Fitting a nanobody to a bacterial PilZ domain-containing protein

How does a binder grip a surface where oily and charged side chains lie side by side? This site on a bacterial PilZ domain-containing protein, built mostly of strands, mixes aromatic and aliphatic groups with acids and a lysine. Covering nonpolar groups generally pays, while burying a charge without a partner carries a cost.

The target sequence is: MNKEHSTYDSSWDEDNEELFDKKYAEWENRNWESWLSQNLTFPFEAKCIEDEEGFGGRKSKKSFGIGHVVTVLSIFEEDDLCGIIIKVREGRKTGYGPLCDFEVASKDDSNYWPVREYVVWFANH

The starting nanobody is: QLQLVESGGGLVQAGGSMRLSCAASRNTDDYFVGWHRQAPGKQRELVAKILGDLKIYADSVKGRFTISRDNTKNTVYLQMNSLKVEDTAVYYCAATNYQLGSYYWGQGTQVTVSS

Modelled complex:
């Protein structure tokens, strides 16, 4: 009872270039909105890891700052510019953000790698 | 049905500012609401849109235009600063929600930037 735990080969996200290329080829043919809807379990916890502030731009923010943990409630839709938009909750407030700005809070969460694959694909395509 | 009424267009000199308004007939909290523009002979392009507090801008207007929302009036505003002649276009308000299959467009308002 024991060997089910490293069932996912995460080495594509480190230094396994061959696996990365294979994954990327799969990702290019993936319908992301439907695939994520089938492969994610809601709700789940995620941490904001990126802000649209960019360089020098002024940007007001007050939705979800870097480091904040939110509850992801659902996929809202796929946007041509910012990709998959999620509906989230922090405390009693709900809001929206692009999934690519988030990391699932725990690597033990079954949502971690599906989201990470999406985020890496979105950043590189 | 959701109705959108645009206002605020007109003529302005380059370097100037202008504010567009888009009033919705009902609450749009679950819609992207924003602006697209079309210059003669060009495709219609996104300018800016807002969903909740999430704001998205085209690269060509980032830093010069600001989108905002007043929920008490169901109205979205586009503040356009540092206007350039290439900003000349008809500006259309749009509200979209793909999960509902809903797309609503205003009638458009002309913005003309003269040098």

Residues are numbered sequentially along each chain, not by an antibody scheme. All structures and binding effects here are predictions from modelled interfaces, not measurements. Each variant is built on the best design so far, called the template, and compared with it.

What does Q99I, in the binder's CDR3 loop, do? It is predicted to impair binding severely. Q99 hydrogen-bonds to the backbone of target F76, whereas the variant has no reliable binding pose. Isoleucine's side chain cannot form that bond, which may explain the loss.

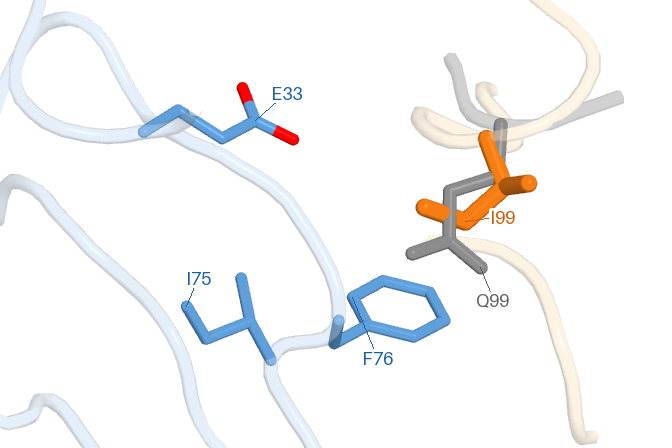
Q99I is overlaid on the template's pose, with the old side chain gray, the new one orange and target E33, I75 and F76 blue. Throughout, dashed lines are the polar contacts of just the one model drawn; the text counts only contacts that most of the models share.

How about Y98N, one position earlier? This mutation is computed to be favorable and enters the template. Binder Y98 makes a backbone hydrogen bond with target E77, while N98 both hydrogen-bonds to E77 and rests against it. The smaller residue may fit more easily beside the glutamate.

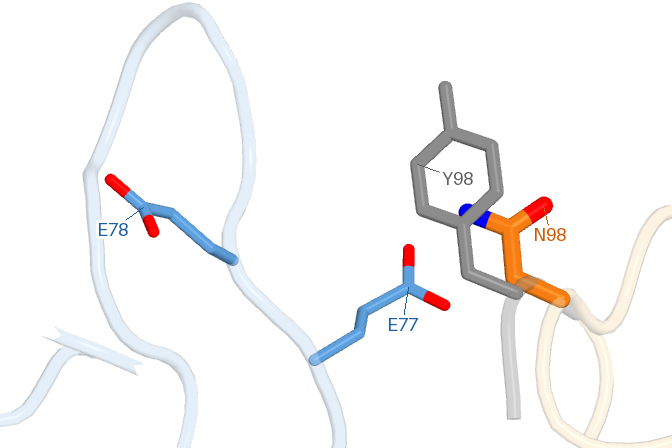
Y98N is shown with target E77 and E78.

With N98 in place, what comes of Q99P? The result is a large predicted loss. Binder Q99 now bonds to the backbone of target I75 and F76, and with proline no convincing complex forms. The missing amide is again a likely cause.

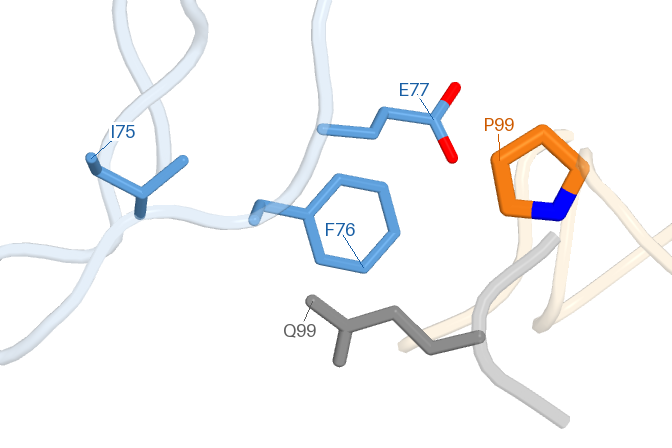
Q99P is overlaid on the template's pose near target I75, F76 and E77.

What happens with F32L in CDR1? The variant is expected to be a much weaker binder. F32 lies against target F76, E77 and I85, but leucine keeps only F76. The binder shifts, its L46 meeting target L81 and its L54 meeting Y96 and G97, while its Q99 loses its hydrogen bonds. The broad ring seems to help seat the whole nanobody.

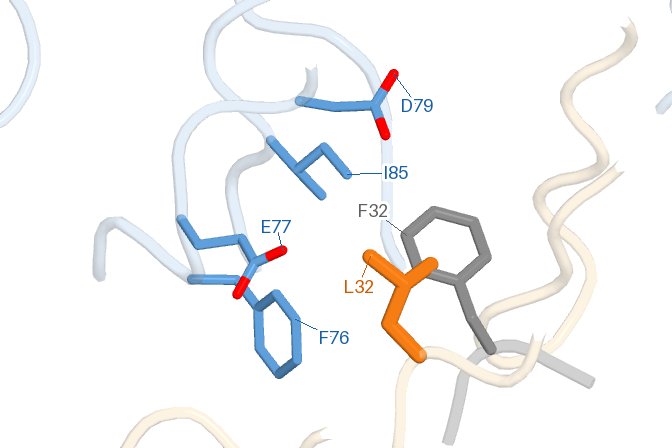
F32L appears with target F76, E77, D79 and I85.

How does I56R fare in CDR2? It is computed to be strongly unfavorable. Binder I56 nestles against L81 and C82 in a target loop, and the arginine variant cannot be placed with confidence. A long, charged side chain probably suits this nonpolar patch poorly.

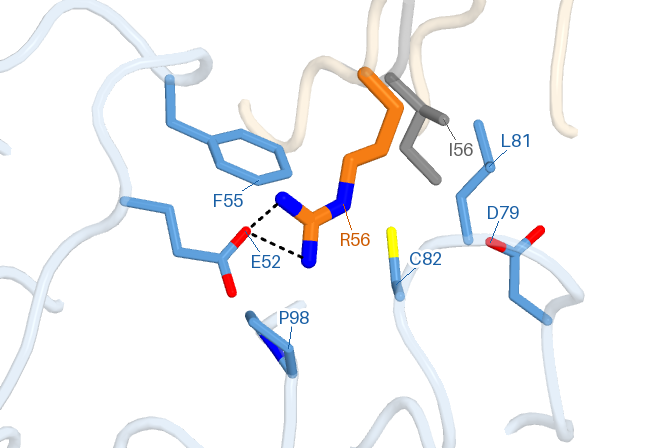
I56R is shown with target residues including D79, L81 and C82.

What about D29W in CDR1? It is predicted to improve binding and is carried forward. Binder D29 only grazes target Y96, and W29 just brushes T94 and Y96, so direct contacts explain little. Binder L54 does gain packing against target Y96 and G97, suggesting that the benefit may be partly indirect.

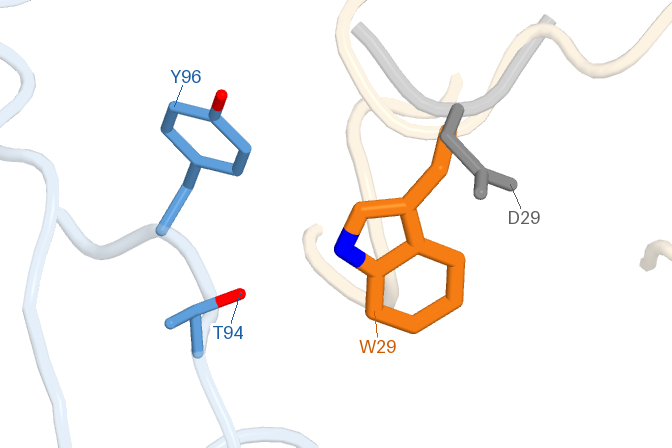
D29W appears beside target T94 and Y96.

What if all three CDRs change through F32R+L51W+Q99W? The variant is predicted to bind far worse. In the template, F32 and L51 together cover target F76, E77, I85 and Y96, and Q99 bonds to the target backbone. No dependable pose remains. Added charge and bulk could disrupt this cluster, though no single mutation can be blamed.

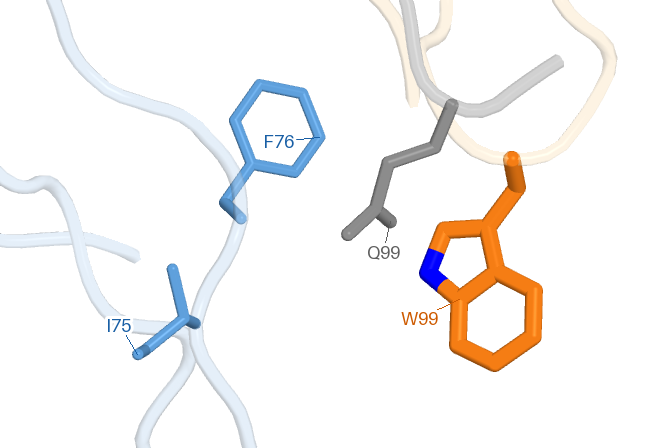
Q99W is overlaid on the template's pose near target I75 and F76.

How does Q99P behave now that the template carries W29? It is predicted to impair binding, though less drastically than before. This time a pose holds, with binder P99 against target E77, but the glutamine's bonds to I75 and F76 are gone. Binder N97 also leaves target F76, and N98 loses its hydrogen bond to E77, so Q99 may help position its neighbours.

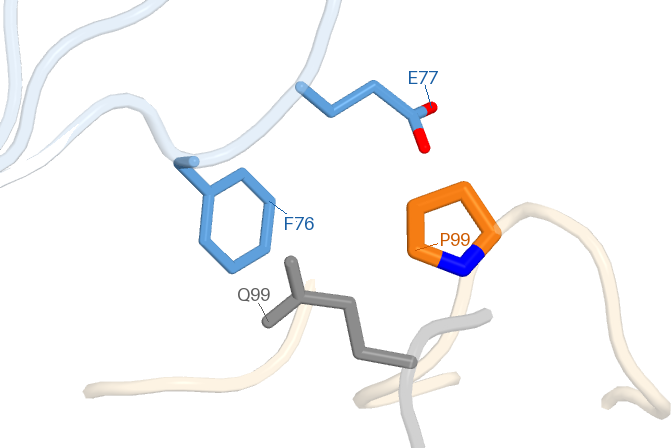
Q99P is shown with target F76 and E77, with the template laid onto the variant's pose.

What follows from D53Q+K55Q+N98P, spanning CDR2 and CDR3? The combination brings a predicted gain and becomes the template. Binder D53 scarcely reaches target S63 and K93, whereas Q53 sits against S63 and F64 and hydrogen-bonds to the Y96 backbone. Binder position 55 has no lasting contact either way. Binder P98 trades asparagine's hydrogen bond for packing against target F76 and E77, and Q99 loses its bond to I75. The new contacts plausibly outweigh the lost ones, but the credit cannot be divided.

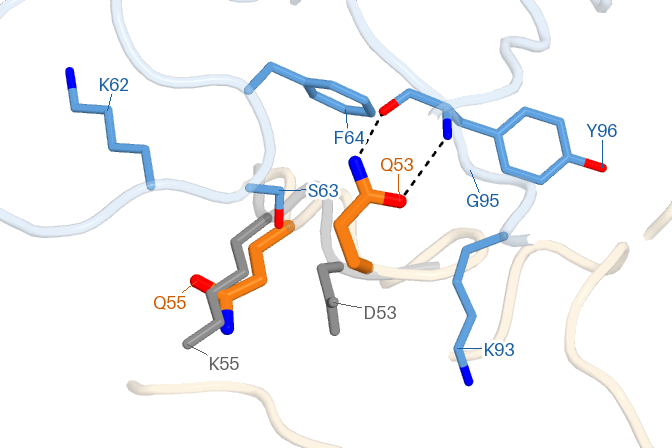
D53Q and K55Q appear with target residues including S63, F64, K93 and Y96.

What does D30N+L51R+Y57R do across CDR1 and CDR2? It is computed to be highly unfavorable. Binder D30 forms a salt bridge with target K87 and a hydrogen bond with Y96, L51 lies among F76, I85 and Y96, and Y57 only skims L81. The variant finds no reliable pose. Neutralizing the aspartate and putting a charge into a hydrophobic cluster are both plausible causes.

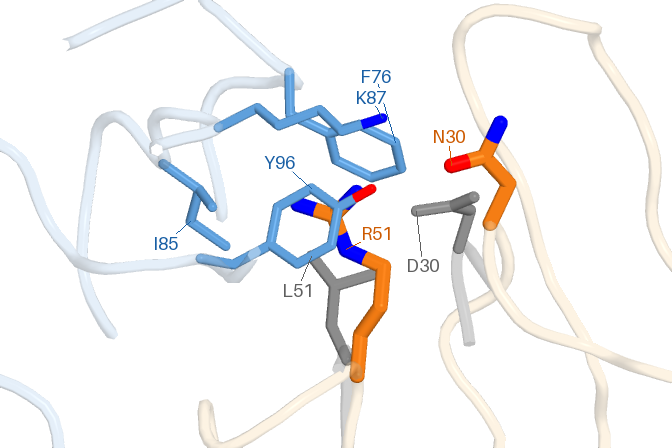
L51R and D30N are overlaid on the template's pose near target F76, I85, K87 and Y96.

And P98K in the binder's CDR3? Predicted binding is about the same, so the template keeps proline. Lysine gives up the packing against target F76 and E77 but forms a salt bridge with target E33, and binder Q99 regains its bond to the I75 backbone. The gains and losses appear to cancel.

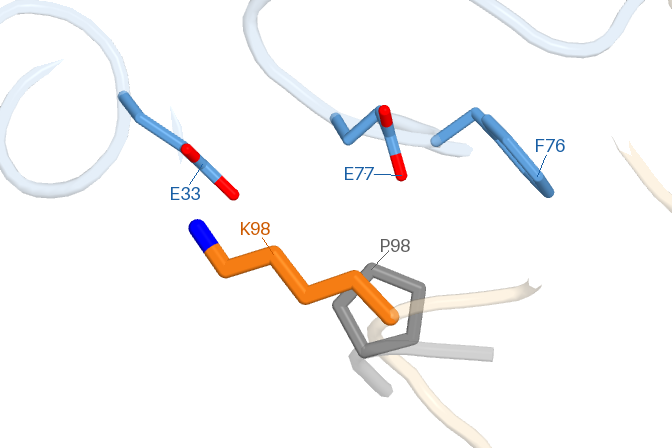
Binder P98K is shown with target E33, F76 and E77.

What is the effect of D30F in CDR1? A much weaker binder is expected. Phenylalanine can reproduce neither the salt bridge to target K87 nor the hydrogen bond to Y96, and no credible complex emerges. Since this mutation comes alone, it points more directly to the value of the aspartate.

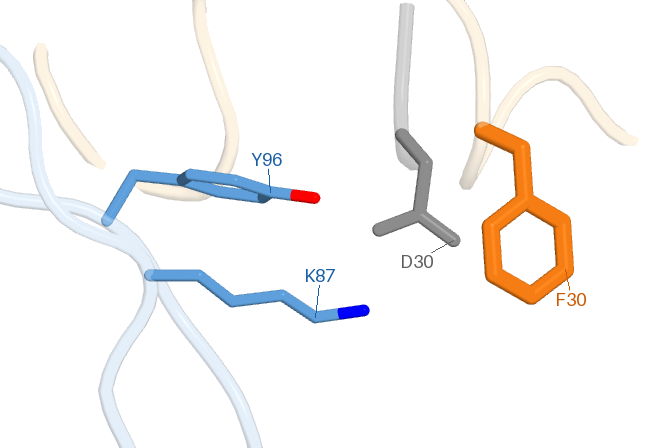
D30F is overlaid on the template's pose beside target K87 and Y96.

How does N97W in CDR3 compare? It is predicted to bind worse. Binder N97 rests against target F76, while tryptophan makes no persistent contact, and binder Q99 also stops packing against F76. The larger side chain may simply not fit where asparagine does.

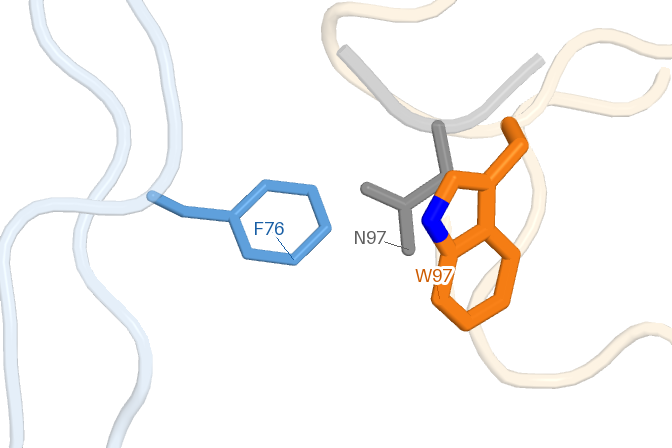
N97W appears with target F76.

What happens when CDR2 and CDR3 take Q53F+L54T+P98H? There is a large predicted loss. In the template, Q53 bonds to the target's Y96 backbone, L54 covers target I85, Y96, G97 and P98, and the binder's own P98 meets F76 and E77. The variant has no well-defined pose. Losing the amide, shrinking the leucine and replacing the proline could each contribute.

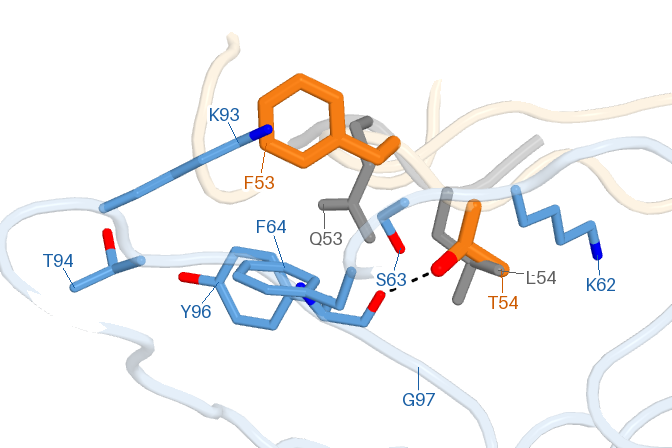
Q53F and L54T are shown with target residues including S63, F64, Y96 and G97.

What of L51I, which exchanges isomers in CDR2? It is predicted to impair binding sharply. Isoleucine still touches target F76 and Y96 but loses I85, and binder Q53 comes away from target F64. Isoleucine branches closer to the backbone than leucine does, so shape seems to matter here even when size and hydrophobicity are preserved.

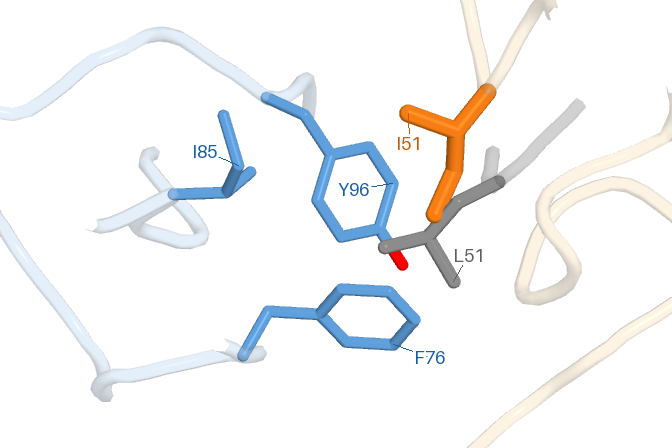
L51I appears among target F76, I85 and Y96.

How does D30Q+G52V+Y57I fare in CDR1 and CDR2? The variant is predicted to bind much worse. Binder Q30 only grazes target F76 and Y96, with no salt bridge to K87. V52 presses on target Y96, which glycine hardly reached, and I57 has no stable contact. The pose moves, costing binder W29 a hydrogen bond to the target's T94 backbone and pulling L51 off target I85 and L54 off target P98. The lost charge or the added bulk might drive this shift.

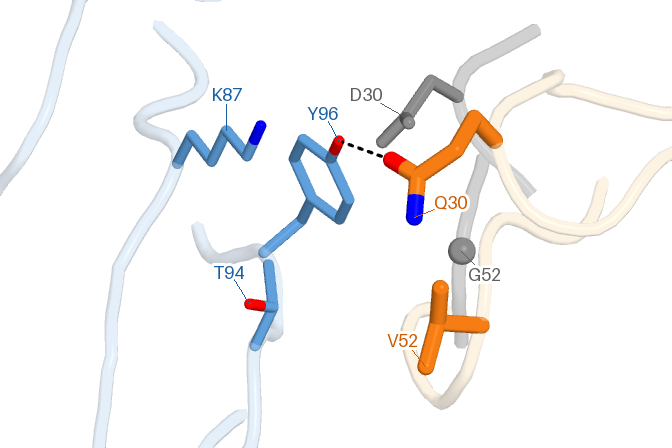
D30Q and G52V are shown with target K87, T94 and Y96.

What results from D30M+I56R+Q99F, with a mutation in each CDR? It is computed to be very unfavorable. The variant replaces the binder's partners for target K87, for L81 and C82, and for the F76 backbone, and its placement becomes uncertain. I56R alone gives a large predicted loss on an earlier template, but the shares here are unknown.

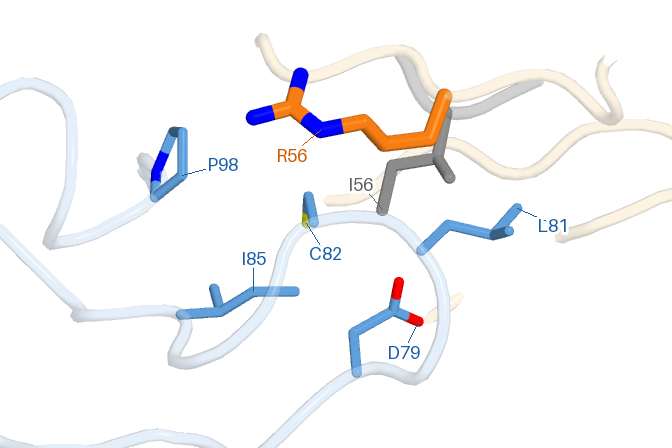
I56R appears with target residues including D79, L81, C82 and I85.

What if P98Y returns the starting tyrosine to CDR3? This is expected to be a far weaker binder. Proline fits against target F76 and E77, while the tyrosine variant has no trustworthy pose. The ring may be awkward here, but the starting design does adopt a pose with it, and the contacts do not explain the size of the loss.

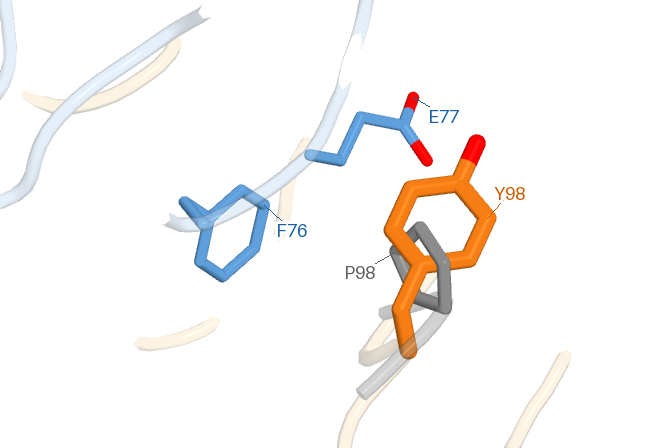
Binder P98Y is overlaid on the template's pose near target F76 and E77.

The best design overall carries D29W+D53Q+K55Q+Y98P and is predicted to bind far better than the start, with a confidently modelled interface.

Its sequence is: QLQLVESGGGLVQAGGSMRLSCAASRNTWDYFVGWHRQAPGKQRELVAKILGQLQIYADSVKGRFTISRDNTKNTVYLQMNSLKVEDTAVYYCAATNPQLGSYYWGQGTQVTVSS

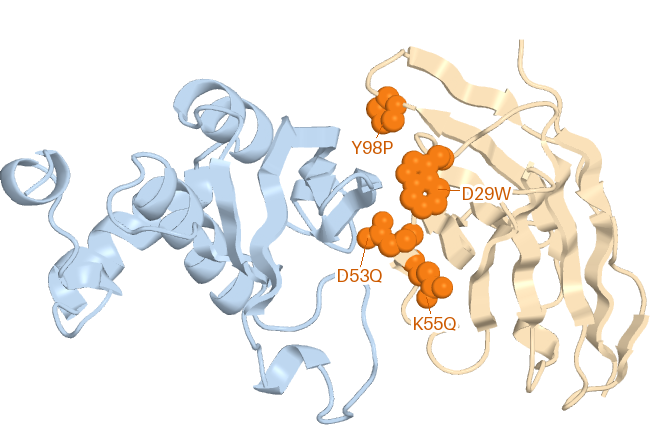
The final complex shows the target in pale blue and the binder in pale orange, with side chains that differ from the start as orange spheres.

So what does this target want from a binder? The predictions favor a closely fitted nonpolar centre, with binder F32, L51 and L54 covering target F76, I85 and Y96, and I56 against L81 and C82. Around it they favor specific polar partners: an aspartate at binder position 30 for target K87 and Y96, a glutamine at 99 for the F76 backbone, and a compact asparagine at 97. Binder Q53 reaches the target backbone and K49 pairs with target D79, although Q53 and L54 change only in combinations and K49 is never varied. Tryptophan is preferred to aspartate at binder position 29, and position 98 accepts proline or lysine about equally.

The predictions argue against arginine on the nonpolar patches, a smaller side chain at binder position 32, altered branching at 51, large aromatic rings at 97 or 98, and giving up the polar side chains at 30 and 99.